Student: A cysteine touched by both antibody chains lies in the binding site on our target, an HTH arsR-type domain-containing protein. How should I read the variants of this Fv?

Target sequence: MDMNYNKYDEDAEMLKALAHPVRLCIVNGLLGKGTCNVSFMQNCLGMPQSTVSQHLQKLRVAGIVKGERTGTEITYSVCNPKVEKILEILNT

Starting design: VH: EVQLVQSGAEVKKPGASVKVSCKASGYNITYHDMHWVRQAPGQGLEWIGYINIFMSYTTYRRKFQGRVTMTADTSTSTVYMELSSLRSEDTAVYYCARMYNHFIGGSDDYWGQGTLVTVSS VL: DVQVTQSPSSLSASVGDRVTITCRSSQSVSYHNGIYLLSWYLHKPGKAPQLLIYEASTRASGVPDRFSGSGSGTDFTLTISSLQPEDFATYYCQQLQDDTITFGQGTKVEIK

Modelled complex:
Amino acid sequence: MDMNYNKYDEDAEMLKALAHPVRLCIVNGLLGKGTCNVSFMQNCLGMPQSTVSQHLQKLRVAGIVKGERTGTEITYSVCNPKVEKILEILNT
Amino acid sequence: EVQLVQSGAEVKKPGASVKVSCKASGYNITYHDMHWVRQAPGQGLEWIGYINIFMSYTTYRRKFQGRVTMTADTSTSTVYMELSSLRSEDTAVYYCARMYNHFIGGSDDYWGQGTLVTVSS
Amino acid sequence: DVQVTQSPSSLSASVGDRVTITCRSSQSVSYHNGIYLLSWYLHKPGKAPQLLIYEASTRASGVPDRFSGSGSGTDFTLTISSLQPEDFATYYCQQLQDDTITFGQGTKVEIK
């Protein structure tokens, strides 16, 4: 019996990070827009910038999004192909 | 289909309060902001503020800060705007609106039919 | 607070005319990846406001193609290429900035 569960660690952490309505909304919006900065998301999501940043950090740690600094702004994009397919399924 | 149906016209005296309701159907109000906009006679559109129901978060235009309160009752799918310390210049048609979201996309705007609030002595 | 000024405040025009309304903001309109957070609304007495243009240049569902929007930075334009009888109304630009919405003062389009 092979008891090597650690091969699922990465996928499990990704799924835990997606298991939140706000984070699913952010990921779906980023997939539609390609890239987006925090202030644009804040303007559109109707929540404090600190709250948007906290959710983005959870997504970033889980390998779902990446941030790139351009001047004083950080832009985010989805960087996990599995997440894109998961969202396609959820949107059917 | 999404519909926003507002409460009926109100006549109030200066110094009173008014609470306008906006009952939503065709969607879950938890996941969409509700905006309030008014138009006084002979004037343009004036944004009052919004409520993010999921986050229990509100933002009001500075001139209304301290006089306006927006709340929601998800069990009845109804959003409320209460305006206190009414003055004659608060006479207006008040609208609730679920506005197009530039980040999420998808839906059009949805507006209530408007509620006339008249403040007179 | 953001200030949004429309020009002209009113105009008179005939059916078939080309109408141009401008919108100027005191602050650069939020922009990312080709998207400006600026919209145009139509409002007739006794009716709810109607979204015409969003993201500066994209027509809302069901809006005729005679309506178009353009602009960048602080300066935006709504154009009606051939005015129709149903287009007599007041037009507003709307800016979303710093978690607040500001409407312009409005432009009333009247029949000549």

Tutor: The structures are computed, and each change in binding reflects how a prediction model rates that variant's interface, so nothing here is measured. Numbering is sequential along each chain. Binder residues carry VH or VL, and the rest belong to the target. Your cysteine is Cys44, a helix residue contacted by VH Asn101, VH Phe103 and VL Leu37.

Student: In CDR-L3, VL Asp99 hydrogen bonds to Asn43 through its own backbone. What does VL p.Asp99Asn do?

Tutor: It comes out far ahead in the prediction and becomes the working design. VL Asn99 keeps that bond, rests against Gln42 and adds hydrogen bonds to the backbone of Asn43 and Met47, although VH Tyr57 loses touch with Gly46. The likely reason is that an amide can donate hydrogen bonds to backbone carbonyls, which a carboxylate cannot.

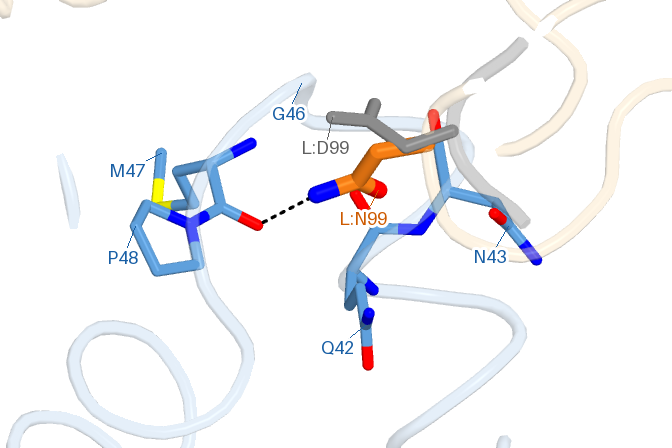
VL p.Asp99Asn is shown near Gln42, Asn43 and Met47, with the old side chain gray, the new one orange and target residues blue. In every panel, a dashed line is a polar contact in that particular model; the description keeps to bonds found in a majority of the models.

Student: VL Leu96, in the same loop, lies against Asn43. What about VL p.Leu96Asp?

Tutor: That is predicted to be very damaging. The model cannot place the binder reliably, so there are no new contacts to read. Putting a charge where a hydrophobic side chain packs may be costly.

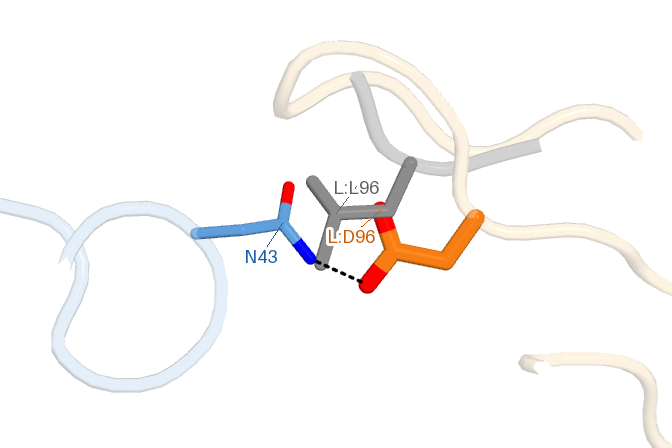
VL p.Leu96Asp is shown with target Asn43.

Student: VH Tyr50 in CDR-H2 touches Gly46 and bonds to its backbone. Suppose VH p.Tyr50Phe comes with VL p.Asn99Asp, at the position contacting Gln42, Asn43 and Met47?

Tutor: The pair ranks lower than the working design. VH Phe50 still touches Gly46 but has no hydroxyl to bond with, and VL Asp99 retains only its backbone bond to Asn43. Losing donors to the target's backbone probably outweighs some gains elsewhere, though the two mutations' shares are unknown.

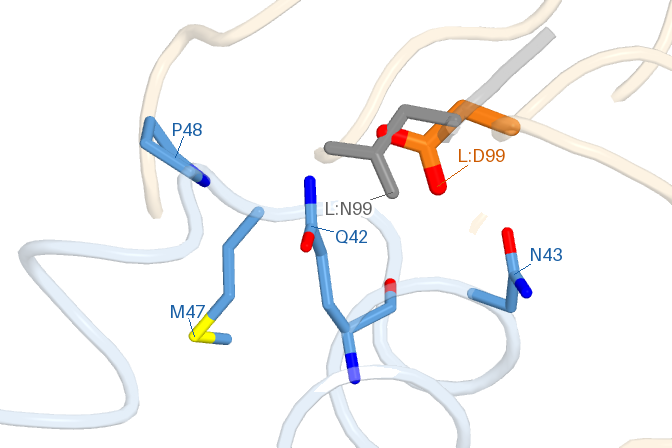
VL p.Asn99Asp appears beside target Gln42, Asn43, Met47 and Pro48.

Student: How about VH p.Tyr100Ile, at a CDR-H3 position with no lasting target contact, plus VL p.Leu96Phe, replacing the leucine against Asn43?

Tutor: This variant scores below the working design. VH Ile100 makes no lasting contact either, and VL Phe96 only grazes Asn43. VH Asn101 stops packing against Cys44, and VL Leu37 against Asn43. Either mutation could be disturbing how the loops fit together.

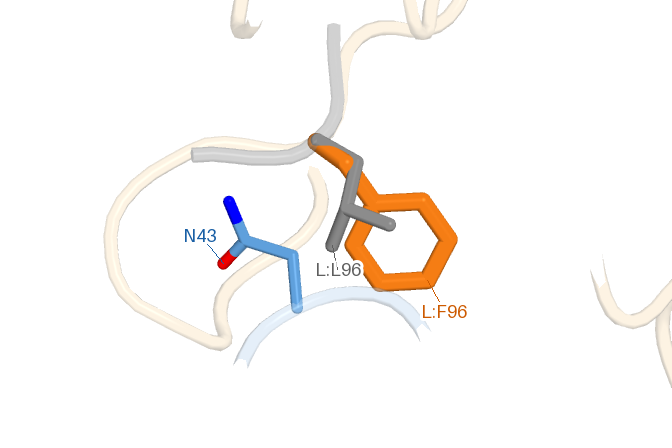
VL p.Leu96Phe is drawn next to target Asn43.

Student: And VL p.Leu96Thr alone, at that same Asn43 contact?

Tutor: It is predicted to be harmful. Threonine still reaches Asn43, but VH Asn101 again loses its packing with Cys44. I infer that leucine's size and nonpolar surface help support the neighboring loop.

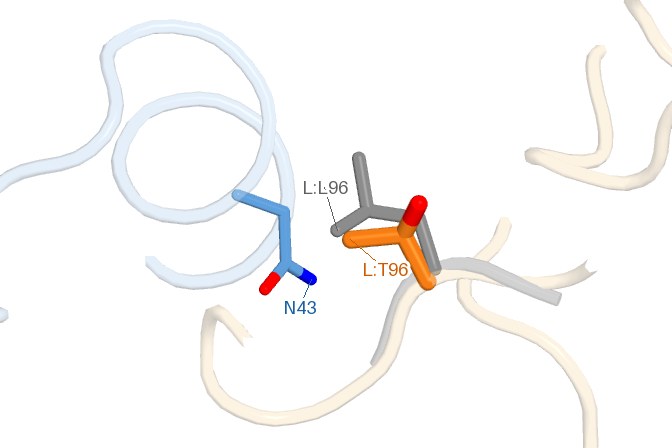
VL p.Leu96Thr is shown alongside target Asn43.

Student: In CDR-L1, VL His32 touches Thr35, Cys36 and Phe40, hydrogen bonding to the first two. How does VL p.His32Tyr fare?

Tutor: It ranks about level, so histidine stays. Tyrosine keeps a bond to Thr35 and extends its packing to Asn37 and Thr75, but gives up the bonds to the backbone of Thr35 and Cys36. The gains and losses may cancel.

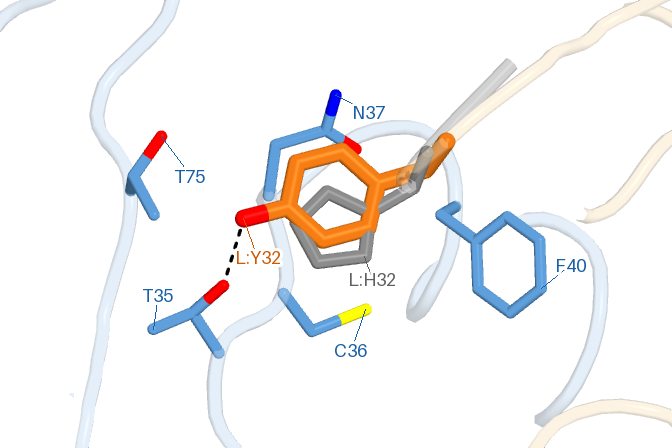
VL p.His32Tyr appears among target Thr35, Cys36, Asn37, Phe40 and Thr75.

Student: VH Phe103 in CDR-H3 nestles among Ile26, Gly29, Leu30, Cys36, Met41, Cys44 and Leu45. What happens with VH p.Phe103Pro plus VH p.Tyr50Val, at the tyrosine bonded to Gly46?

Tutor: They come out far behind in the prediction, with no dependable binding geometry. Proline probably cannot fill that hydrophobic pocket and may bend the loop, while valine lacks tyrosine's reach and hydroxyl. Neither can be blamed separately.

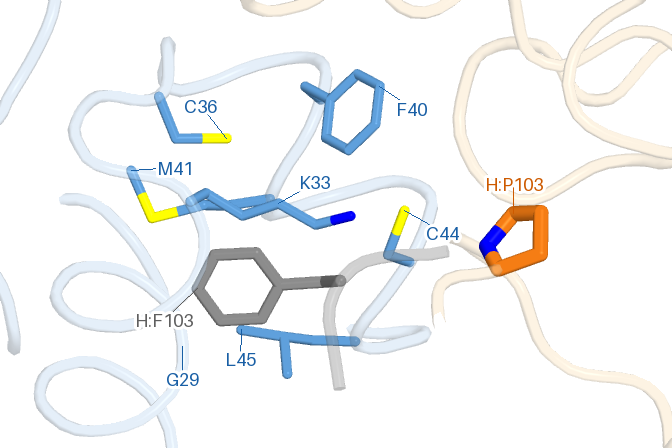
VH p.Phe103Pro is laid onto the earlier design's pose, near target Gly29, Cys36, Met41, Cys44 and Leu45.

Student: Returning to VL His32 and its contacts with Thr35, Cys36 and Phe40, what does VL p.His32Gln give?

Tutor: It is predicted to be harmless but no gain, and is not kept. Glutamine lies against Cys36 and Phe40 and bonds to the side chain and backbone of Asn37. Meanwhile VL Asn33 picks up bonds to Lys33 and Thr35, suggesting that this loop can exchange polar partners at little cost.

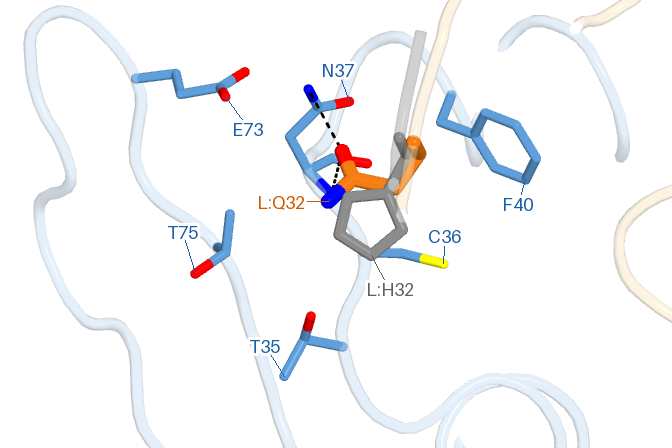
VL p.His32Gln is shown with target residues including Thr35, Cys36, Asn37 and Phe40.

Student: Nearby, VL Ser30 hydrogen bonds to Asn43. What about VL p.Ser30Phe?

Tutor: That is predicted to be helpful, and it joins the working design. The ring gives up the hydrogen bond and settles against Ser39 and Phe40, while VL His32 shifts from Thr35 to Asn37. Covering this partly aromatic helix surface seems to be worth more than serine's bond.

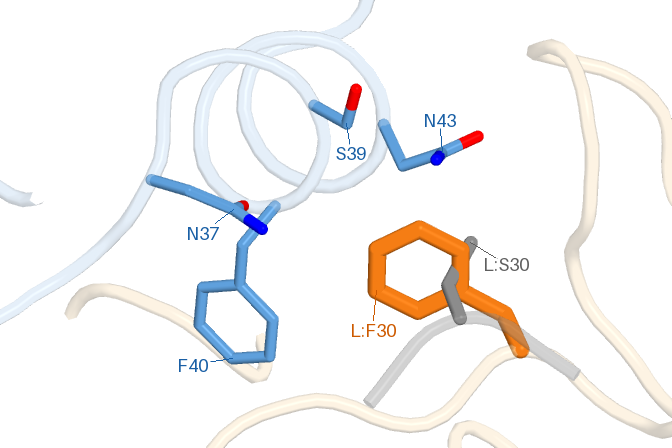
VL p.Ser30Phe is drawn with target Asn37, Ser39, Phe40 and Asn43.

Student: What if the leucine against Asn43 takes the mutation VL p.Leu96Asn?

Tutor: The variant ranks far lower, and its placement on the target is too uncertain to interpret. Asparagine is neutral and close to leucine in size, so charge alone is unlikely to explain the aspartate result. Polarity itself appears unwelcome here.

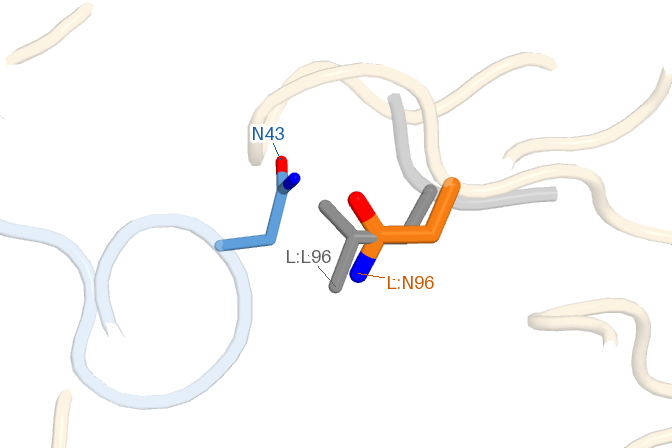
VL p.Leu96Asn is overlaid on the earlier design's pose beside target Asn43.

Student: VH Phe54 in CDR-H2 covers His20, Pro21 and Val22, and the backbone of VL Asp98 bonds to Asn43. How do VH p.Phe54Ile and VL p.Asp98Ser do together?

Tutor: They are predicted to be tolerated, with no real change, and neither is carried forward. Isoleucine loses His20 but still covers Pro21 and Val22, which may be enough. Serine preserves the bond to Asn43, plausibly because it needs only the binder's main chain.

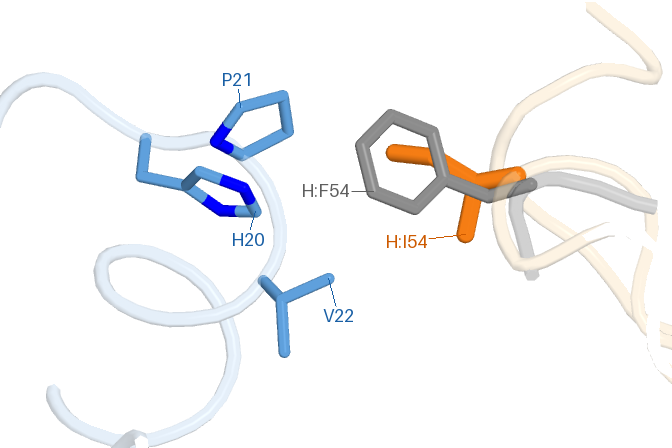
VH p.Phe54Ile is shown with target His20, Pro21 and Val22.

Student: VH Asn101 touches Cys44 and bonds to its backbone. VL His32 now touches Cys36, Asn37 and Phe40, bonding to Asn37. What comes of VH p.Asn101Lys with VL p.His32Val?

Tutor: This pair scores far below the working design. Lysine finds no stable contact, valine meets Thr35 and Cys36 without hydrogen bonding, and VL Phe30 loses Phe40. Given the earlier tolerance at VL position 32, I suspect the lost Cys44 bond, but those replacements could hydrogen bond, so valine may contribute too.

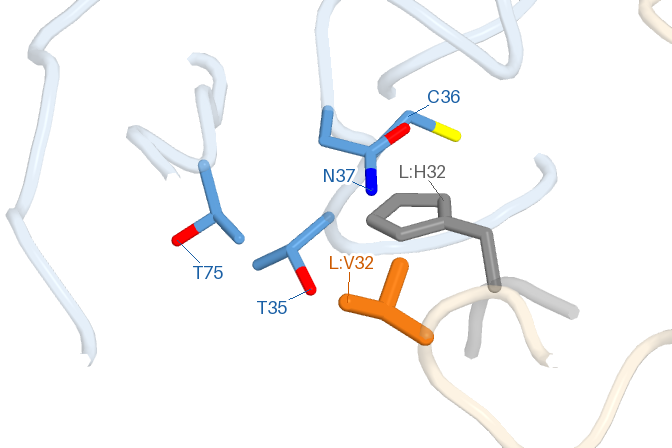
VL p.His32Val is shown near target Thr35, Cys36, Asn37 and Thr75, with the old binder laid onto the new pose.

Student: With VL Phe30 present and the histidine bonded to Asn37, how does VL p.His32Tyr compare?

Tutor: It again comes out about even, leaving the working design unchanged. Tyrosine bonds to Thr35 instead of Asn37 and reaches Thr75, while VL Asn33 loses its bonds to Thr35. This looks like another balanced exchange.

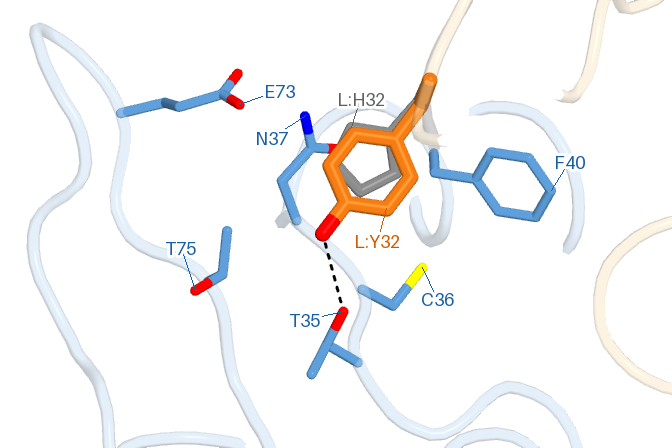
VL p.His32Tyr is drawn with target Thr35, Cys36, Asn37, Phe40, Glu73 and Thr75.

Student: Consider VH p.Phe103Asn, replacing the ring in the hydrophobic pocket, with VL p.Asp98Gln, where the backbone bonds to Asn43.

Tutor: The combination is predicted to be severely harmful, and no trustworthy complex emerges. A small polar amide in that pocket is the likelier cause, since VL position 98 contacts through its backbone, although this variant does not isolate it.

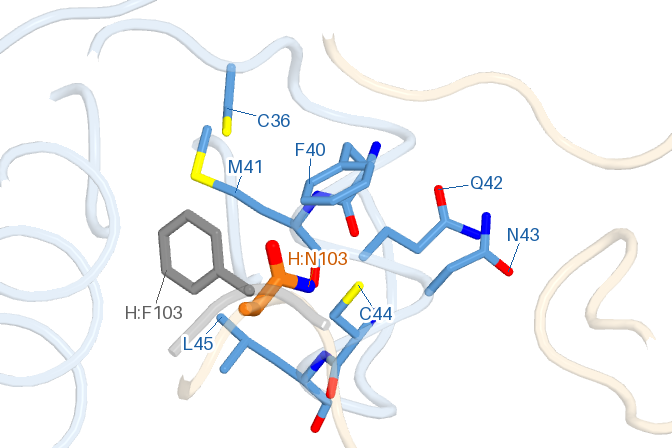
VH p.Phe103Asn is superimposed on the earlier design's pose near target Cys36, Phe40, Met41, Cys44 and Leu45.

Student: VH Met55 in CDR-H2 currently touches Thr51, while VH Gly105 in CDR-H3 has no consistent contact. What about VH p.Met55Tyr with VH p.Gly105Pro?

Tutor: Together they rank higher, and both enter the working design. Tyrosine fits against Val22, Met47 and Thr51 and hydrogen bonds to His55, whereas proline just brushes Asn28 and Gly29. The ring may fill its space better and proline may stiffen its loop, but the credit belongs to the pair.

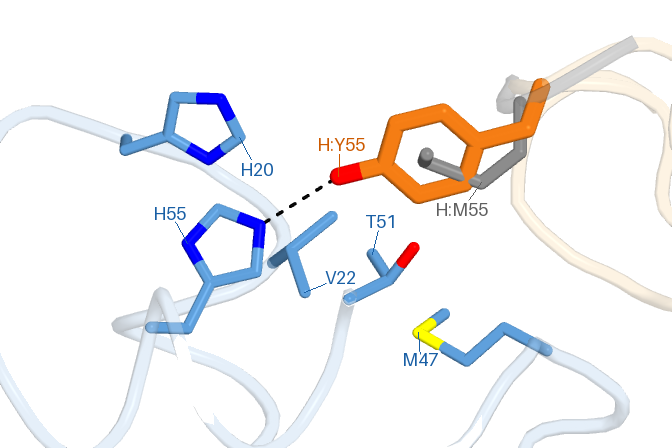
VH p.Met55Tyr appears among target His20, Val22, Met47, Thr51 and His55.

Student: And VH p.Phe54Tyr, on the ring covering His20, Pro21 and Val22?

Tutor: It scores about the same, so phenylalanine remains. Tyrosine keeps His20 and Val22 but loses Pro21. Its hydroxyl finds no bonding partner on the target, which may be why it adds nothing.

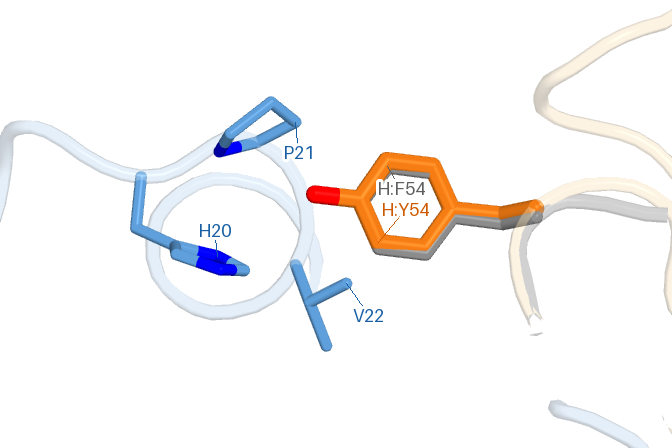
VH p.Phe54Tyr is drawn beside target His20, Pro21 and Val22.

Student: Which design ranks highest overall?

Tutor: The one carrying VL p.Asp99Asn, VL p.Ser30Phe, VH p.Met55Tyr and VH p.Gly105Pro. It ranks far above the start, and its interface is predicted with confidence.

Final design: VH: EVQLVQSGAEVKKPGASVKVSCKASGYNITYHDMHWVRQAPGQGLEWIGYINIFYSYTTYRRKFQGRVTMTADTSTSTVYMELSSLRSEDTAVYYCARMYNHFIPGSDDYWGQGTLVTVSS VL: DVQVTQSPSSLSASVGDRVTITCRSSQSVFYHNGIYLLSWYLHKPGKAPQLLIYEASTRASGVPDRFSGSGSGTDFTLTISSLQPEDFATYYCQQLQDNTITFGQGTKVEIK

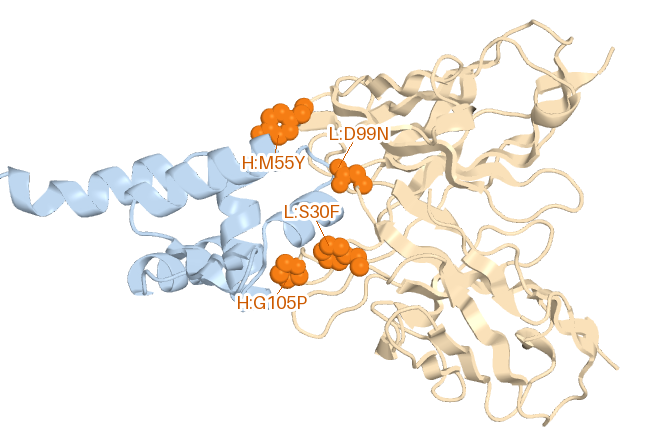
The whole final complex is shown with the target pale blue, the binder pale orange and side chains that differ from the start as orange spheres.

Student: So what does this target want from a binder?

Tutor: The predictions favor hydrophobic packing flanked by hydrogen bonds to the target's backbone from Asn43 to Met47. VH Phe103 fills the pocket beside Cys44, while VH Tyr50, VH Asn52, VH Asn101 and VL Asn99 supply those bonds through neutral side chains. Single mutations give the clearest support to an amide at VL 99, leucine at VL 96 and an aromatic ring at VL 30 against Phe40. VH Tyr55, reaching His55, is favored jointly with VH Pro105.

There is more freedom at VL 32, which accepts histidine, tyrosine or glutamine, at VH 54, which accepts several side chains that cover Val22, and at VL 98, where serine also serves. The predictions argue against aspartate at VL 99 and polar residues at VL 96. On the evidence of paired mutations, they also discourage removing the ring of VH Phe103, the hydroxyl of VH Tyr50 or the amide of VH Asn101.